# Mutations in a minibinder against a methyltransferase DNA-binding domain protein

The target is a bacterial methylated-DNA-[protein]-cysteine S-methyltransferase DNA binding domain-containing protein.

Target sequence: MLKAGTANANYQRIWATVKAIPRGKVASYGQIADLAGLPGKARLVGRALGFAPKDLAVPWQRVINSQGKISFPPGSEYFEKQKGLLQSEEVVVLNGRIKLKQFQWQPDLTELLFTLQY

Starting binder: SPTLAEQIVELYKRFAAAVRAGDERAARRYARRFKRGTRRYREEAKKSEKARGIYHIFLYLVRREERFLRELSQ

Backbone model:
Amino acid sequence: MLKAGTANANYQRIWATVKAIPRGKVASYGQIADLAGLPGKARLVGRALGFAPKDLAVPWQRVINSQGKISFPPGSEYFEKQKGLLQSEEVVVLNGRIKLKQFQWQPDLTELLFTLQY
Amino acid sequence: SPTLAEQIVELYKRFAAAVRAGDERAARRYARRFKRGTRRYREEAKKSEKARGIYHIFLYLVRREERFLRELSQ
């Protein structure tokens, strides 16, 4: 029975899932948790992104809340950084919001099975 | 004969095809069958890490199908 390795494995699954979000698309924290096999653990996704190794180049900017909003306070350093990165990917950000109907990642079954194999 | 996972994948493909065809009744039928198949896959999910991962993908798709169908009614 794994102990500390299980916690590290959860972070690695989260990072791999976030890396799978295509450029120009976004996903919610809950969506990432679901796809990482951790349903109900949206807060863990946020925490894991804070610990992402820089050399993995995890595209944290593509993760937003379920309301389609950037979670950082408007005007804060990370809010502006995330907004700028999303805009560079041609994602429209209006008043800190992204239209999920247009920009939310909707992977098909084949994409999921090939990309997120465990 | 196809494995349980392969049967569930086929149900999802039929759901997607029904949606593309605008056939709402068929889409709802295949979504119900997909959900039922997914619940049956729960026991397979206990047998390996790979099966557990596949099960969570199926669960994600169940929720996405239900959201799509709910919004279609609004």

All structures and changes in binding described here come from computation, not from experiment.

## Trial 1: Arg64Gln

The starting binder is the first template, the running best against which mutations are judged, and Arg64Gln lowers its predicted affinity. Arg64, on binder helix 3, lies against target Gln106 and hydrogen-bonds to it and to the backbone of target Pro107. The mutant cannot be placed on the target with confidence, but glutamine may be too short to keep these bonds.

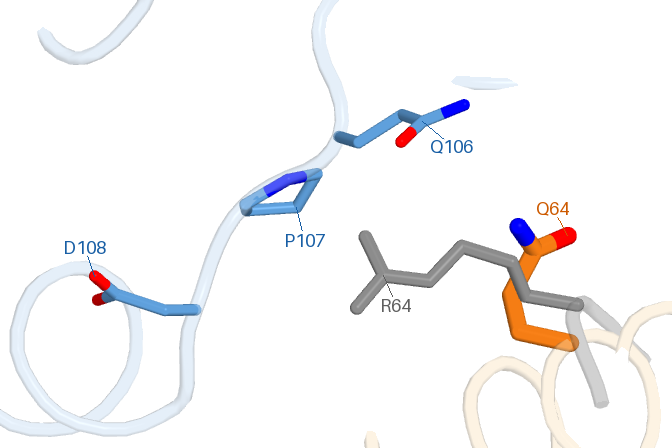
Arg64Gln beside target Gln106, Pro107 and Asp108, with the old side chain gray, the new one orange and target residues blue. Throughout, dashed lines are the polar contacts of just the one model drawn; the text follows the consensus of the predictions, so the two can differ.

## Trial 2: Ile54Arg and Ile57Pro

Together, Ile54Arg and Ile57Pro rank lower than the template. Binder Ile54 grazes target Leu113, while Ile57 nestles against target Leu112 and Leu113. No reliable complex emerges for the mutant. Either a charge beside these leucines or a helix-distorting proline could be responsible.

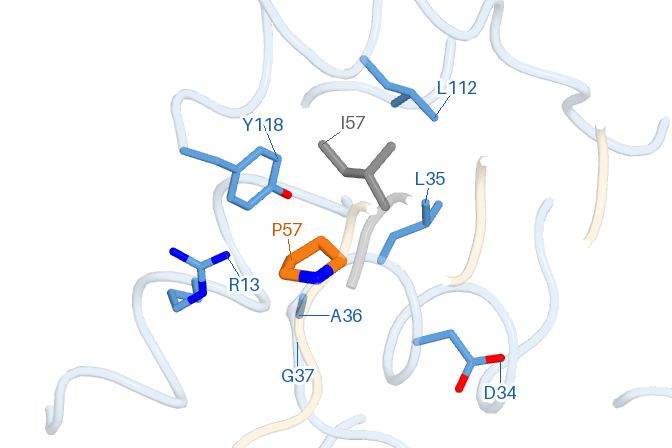
Ile57Pro, with target residues including Leu35, Leu112 and Tyr118.

## Trial 3: Gly53Leu

Predicted affinity rises with Gly53Leu, which joins the template. Glycine scarcely reaches target Tyr118, whereas leucine rests against both that ring and target Arg13. The added nonpolar surface, perhaps with a steadier helix 3, appears to outweigh a lost contact between binder Ile57 and target Leu113.

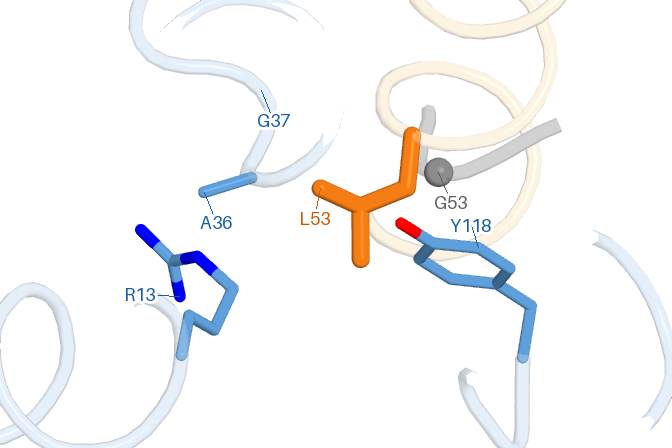
Gly53Leu among target Arg13, Ala36, Gly37 and Tyr118.

## Trial 4: Tyr12Asp

Tyr12Asp underperforms in silico. The tyrosine, on binder helix 1, leans on target Leu109, but aspartate finds no lasting partner in this design. Binder Arg64 also loses its packing against target Gln106. Giving up the ring's contact with nothing in return probably explains the drop.

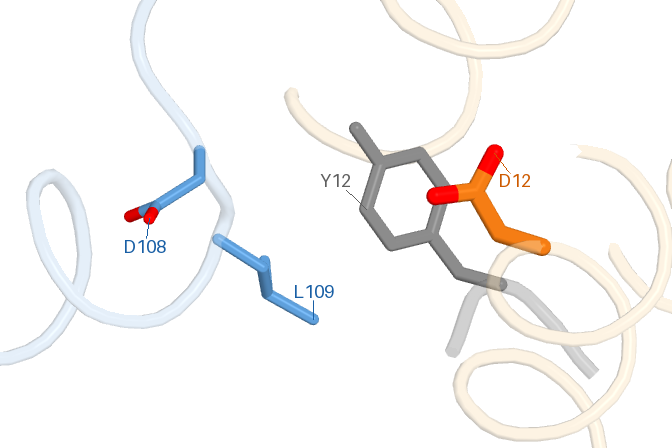
Tyr12Asp near target Asp108 and Leu109.

## Trial 5: Leu53Phe

Leu53Phe is expected to reduce affinity. Phenylalanine stays against target Tyr118 but exchanges target Arg13 for Leu116. Meanwhile, binder Arg52 loses its hydrogen bond to the backbone of target Gly37, and binder His56 parts from target Pro39. The larger ring seems to fit only at its neighbours' expense.

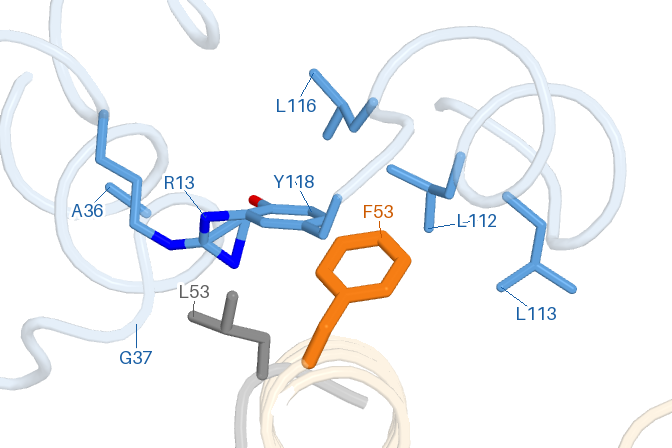
Leu53Phe, with target residues including Arg13, Leu116 and Tyr118.

## Trial 6: Lys50Trp

With Lys50Trp, predicted affinity falls sharply. Binder Lys50 lies along target Tyr118, as the flexible hydrocarbon stem of a lysine readily can. A broad, rigid indole may not fit the same space, although the modelled complex is too uncertain to confirm this.

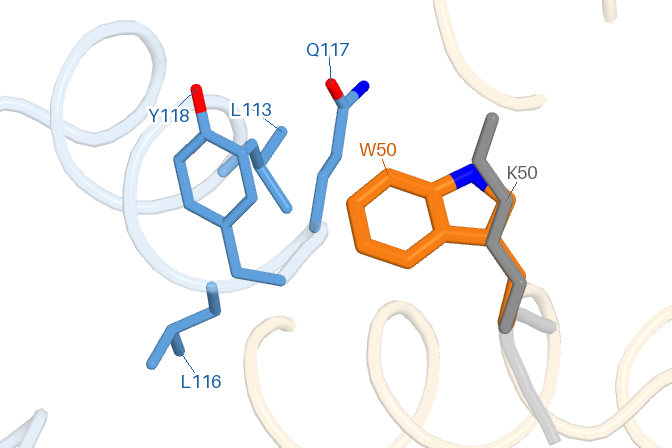
Lys50Trp beside target Leu113, Leu116, Gln117 and Tyr118.

## Trial 7: Val9Leu

The Val9Leu mutant ranks far lower than the template. Val9, on binder helix 1, meets target Leu109, and the mutant has no well-defined binding mode. Since both side chains are hydrophobic, the result suggests a snug site where size and branching matter.

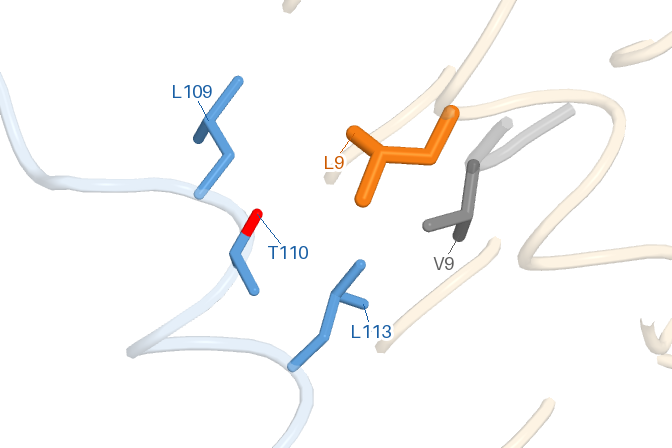
Val9Leu with target Leu109, Thr110 and Leu113.

## Trial 8: Glu49His

Glu49His is expected to reduce affinity greatly. Binder Glu49 forms a salt bridge with target Arg13, which a mostly neutral histidine cannot replace. The mutant's position on the target is uncertain, but the missing negative charge is a likely cause, especially as binder Arg52 sits near the same target arginine.

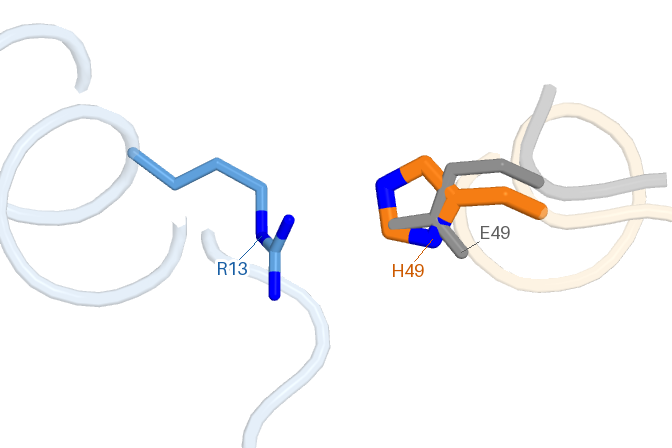
Glu49His and target Arg13.

## Trial 9: Arg52Tyr

Predicted affinity falls with Arg52Tyr. Binder Arg52 brings a like charge close to target Arg13, yet it also hydrogen-bonds to the backbone of target Gly37, which tyrosine only brushes. The bond is apparently worth more than relief from the repulsion.

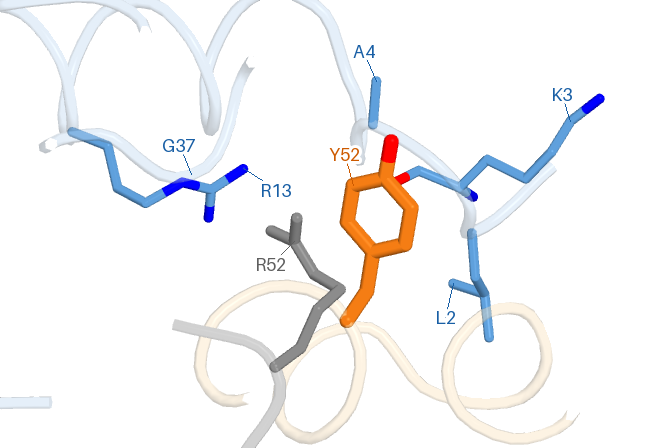
Arg52Tyr among target Leu2, Lys3, Ala4, Arg13 and Gly37.

## Trial 10: Ala31Leu

Ala31Leu outperforms the template in silico and is carried forward. At this position on binder helix 2, neither residue touches the target consistently, so contacts do not explain the gain. Leucine might improve packing within the binder itself.

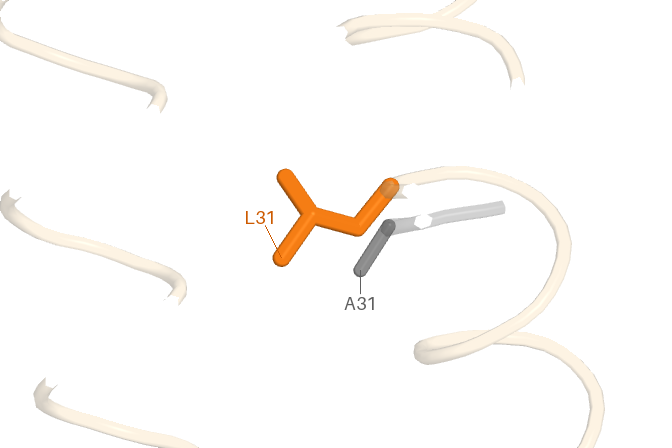
Ala31Leu, with no target residue near enough to draw.

## Trial 11: Arg64Glu

A large fall in predicted affinity follows Arg64Glu. The template's arginine hydrogen-bonds to target Gln106 and the Pro107 backbone, while the mutant yields no dependable complex. A carboxylate cannot take over as a hydrogen-bond donor. Taken with Arg64Gln, this suggests that the target loop prefers a long, positively charged partner.

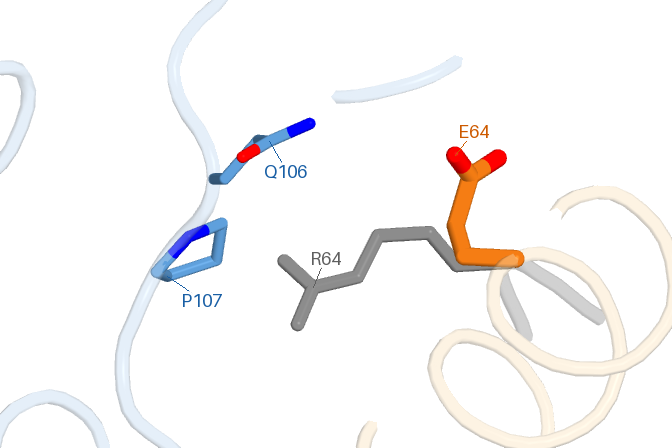
Arg64Glu beside target Gln106 and Pro107.

## Trial 12: Tyr12Phe

Tyr12Phe leaves predicted affinity about level, and the template keeps its tyrosine. Either ring rests on target Leu109, so the hydroxyl group seems to contribute little.

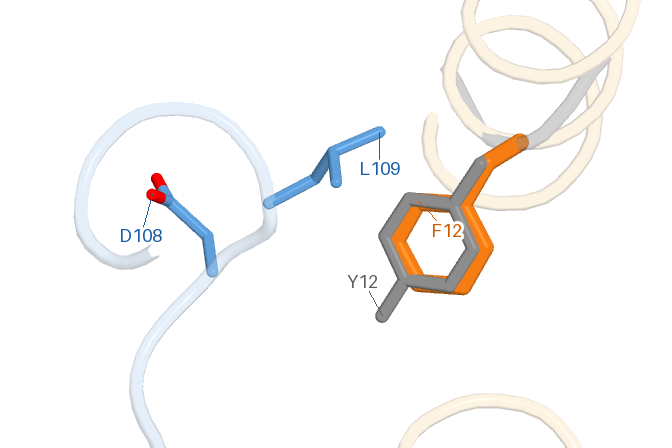
Tyr12Phe near target Asp108 and Leu109.

## Trial 13: Ile57Phe and Phe58Met

The pair Ile57Phe and Phe58Met ranks far lower. In the template, Ile57 fits against target Leu112 and Leu113, and Phe58 against target Leu109. The mutant has no trustworthy placement even though both replacements are nonpolar. This leucine patch probably selects for shape, though the effects of the two mutations cannot be separated.

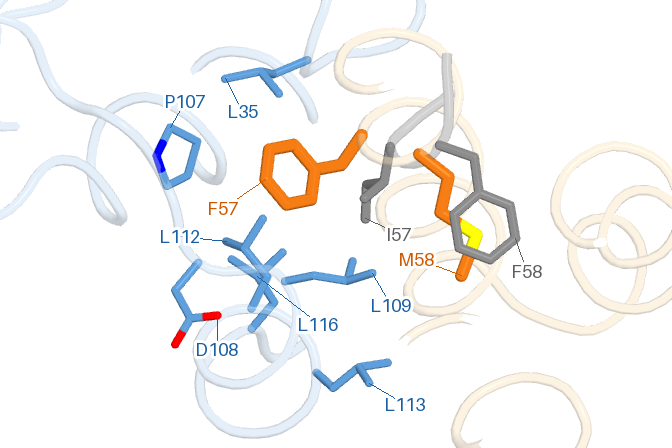
Ile57Phe and Phe58Met, with target residues including Leu109, Leu112 and Leu113.

## Trial 14: His56Gln

His56Gln ranks about even with the template and is not adopted. Glutamine covers target Gly37 and Pro39 as histidine does, and binder Ile57 gains a contact with target Tyr118. This loop appears content with a medium-sized polar side chain, with or without a ring.

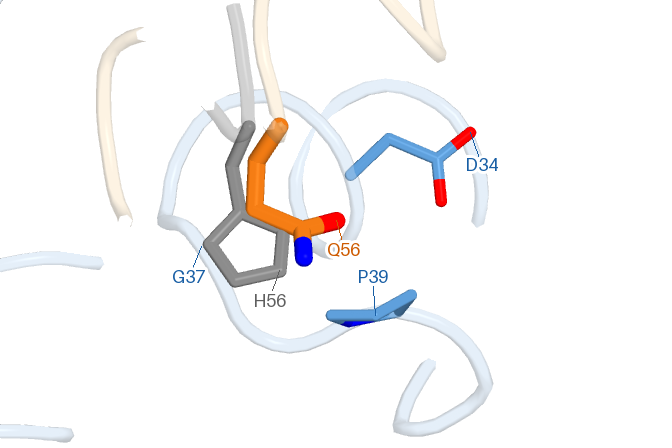
His56Gln with target Asp34, Gly37 and Pro39.

## Trial 15: Ala5Leu

Ala5Leu is expected to enhance affinity and enters the template. Neither side chain at this site on binder helix 1 makes a persistent target contact, but binder Lys50 gains packing against target Tyr118 in this comparison. The benefit is presumably indirect, perhaps a small adjustment in how the helices sit.

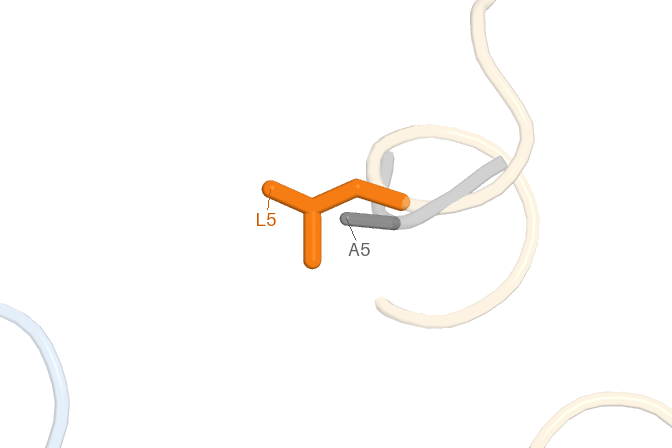
Ala5Leu, with no target residue close enough to show.

## Trial 16: Ile54Val and Tyr60Phe

Combined, Ile54Val and Tyr60Phe underperform by a wide margin in silico. Valine keeps the isoleucine's contact with target Leu113 and adds target Tyr118. Phenylalanine preserves the ring's seat among target Gln31, Asp34, Leu35 and Leu112, but loses the hydrogen bond to Gln31. That bond is a plausible cause, although no variant tests either mutation alone.

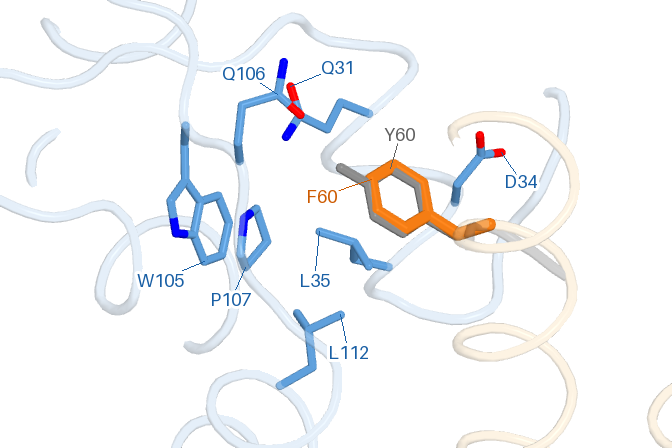
Tyr60Phe, with target residues including Gln31, Asp34, Leu35 and Leu112.

## Trial 17: Tyr12Asp and Ala16Asn

Predicted affinity rises when Tyr12Asp and Ala16Asn are made together, and both are kept. Binder Asp12 now retains contact with target Leu109 and hydrogen-bonds to its backbone, despite the nearby negative charge of target Asp108. Binder Asn16 lightly touches Asp108, where alanine had no regular partner. Elsewhere, binder Arg64 gains a bond to the backbone of target Gln106, and binder Phe68 settles against that residue.

Aspartate may be tolerated here because it finds the backbone partner it lacks in trial 4. Asn16 cannot take sole credit, since the template has also acquired Leu5 and Leu31 in between.

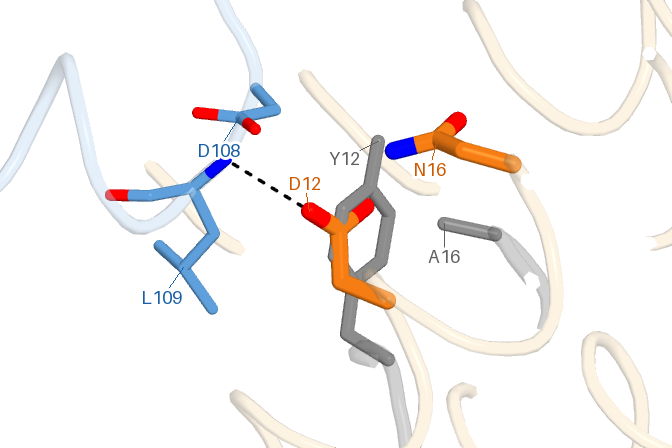
Tyr12Asp and Ala16Asn beside target Asp108 and Leu109.

## The final design

The best design carries Ala5Leu, Tyr12Asp, Ala16Asn, Ala31Leu and Gly53Leu, and its predicted affinity is far higher than that of the starting binder. Its interface is modelled with confidence.

Final binder: SPTLLEQIVELDKRFNAAVRAGDERAARRYLRRFKRGTRRYREEAKKSEKARLIYHIFLYLVRREERFLRELSQ

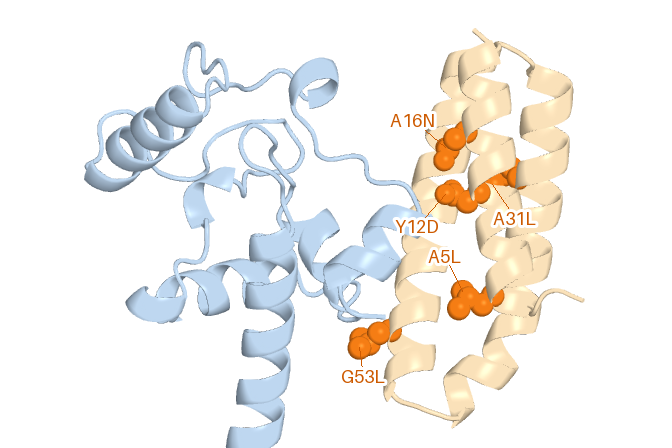
The whole final complex, with the target pale blue, the binder pale orange and side chains that differ from the start as orange spheres.

## What this target wants from a binder

The predictions favor a closely fitted nonpolar face over target Leu109, Leu112, Leu113 and Tyr118. Binder helix 3 supplies most of it through Lys50, Leu53, Ile54, Ile57, Phe58 and Leu61, joined by Val9 from helix 1. Size appears to count: at binder position 53, leucine ranks above both glycine and phenylalanine.

Around this face, the favored design pairs binder Glu49 with target Arg13 and binder Arg63 with target Asp34. Binder Arg52 and Arg64 hydrogen-bond to the backbone of target loops, and binder Tyr60 to target Gln31. Binder position 56 accepts histidine or glutamine. Position 12 accepts tyrosine or phenylalanine, while aspartate is favored only in the later template alongside Asn16. Leucines at binder positions 5 and 31 help without steady target contact.

The predictions argue against bulkier replacements such as Val9Leu and Lys50Trp, and against surrendering the charged side chains at binder positions 49, 52 and 64. They also discourage proline in helix 3, reshaping positions 54, 57 and 58, and removing the Tyr60 hydroxyl, though these last cautions rest on paired mutations.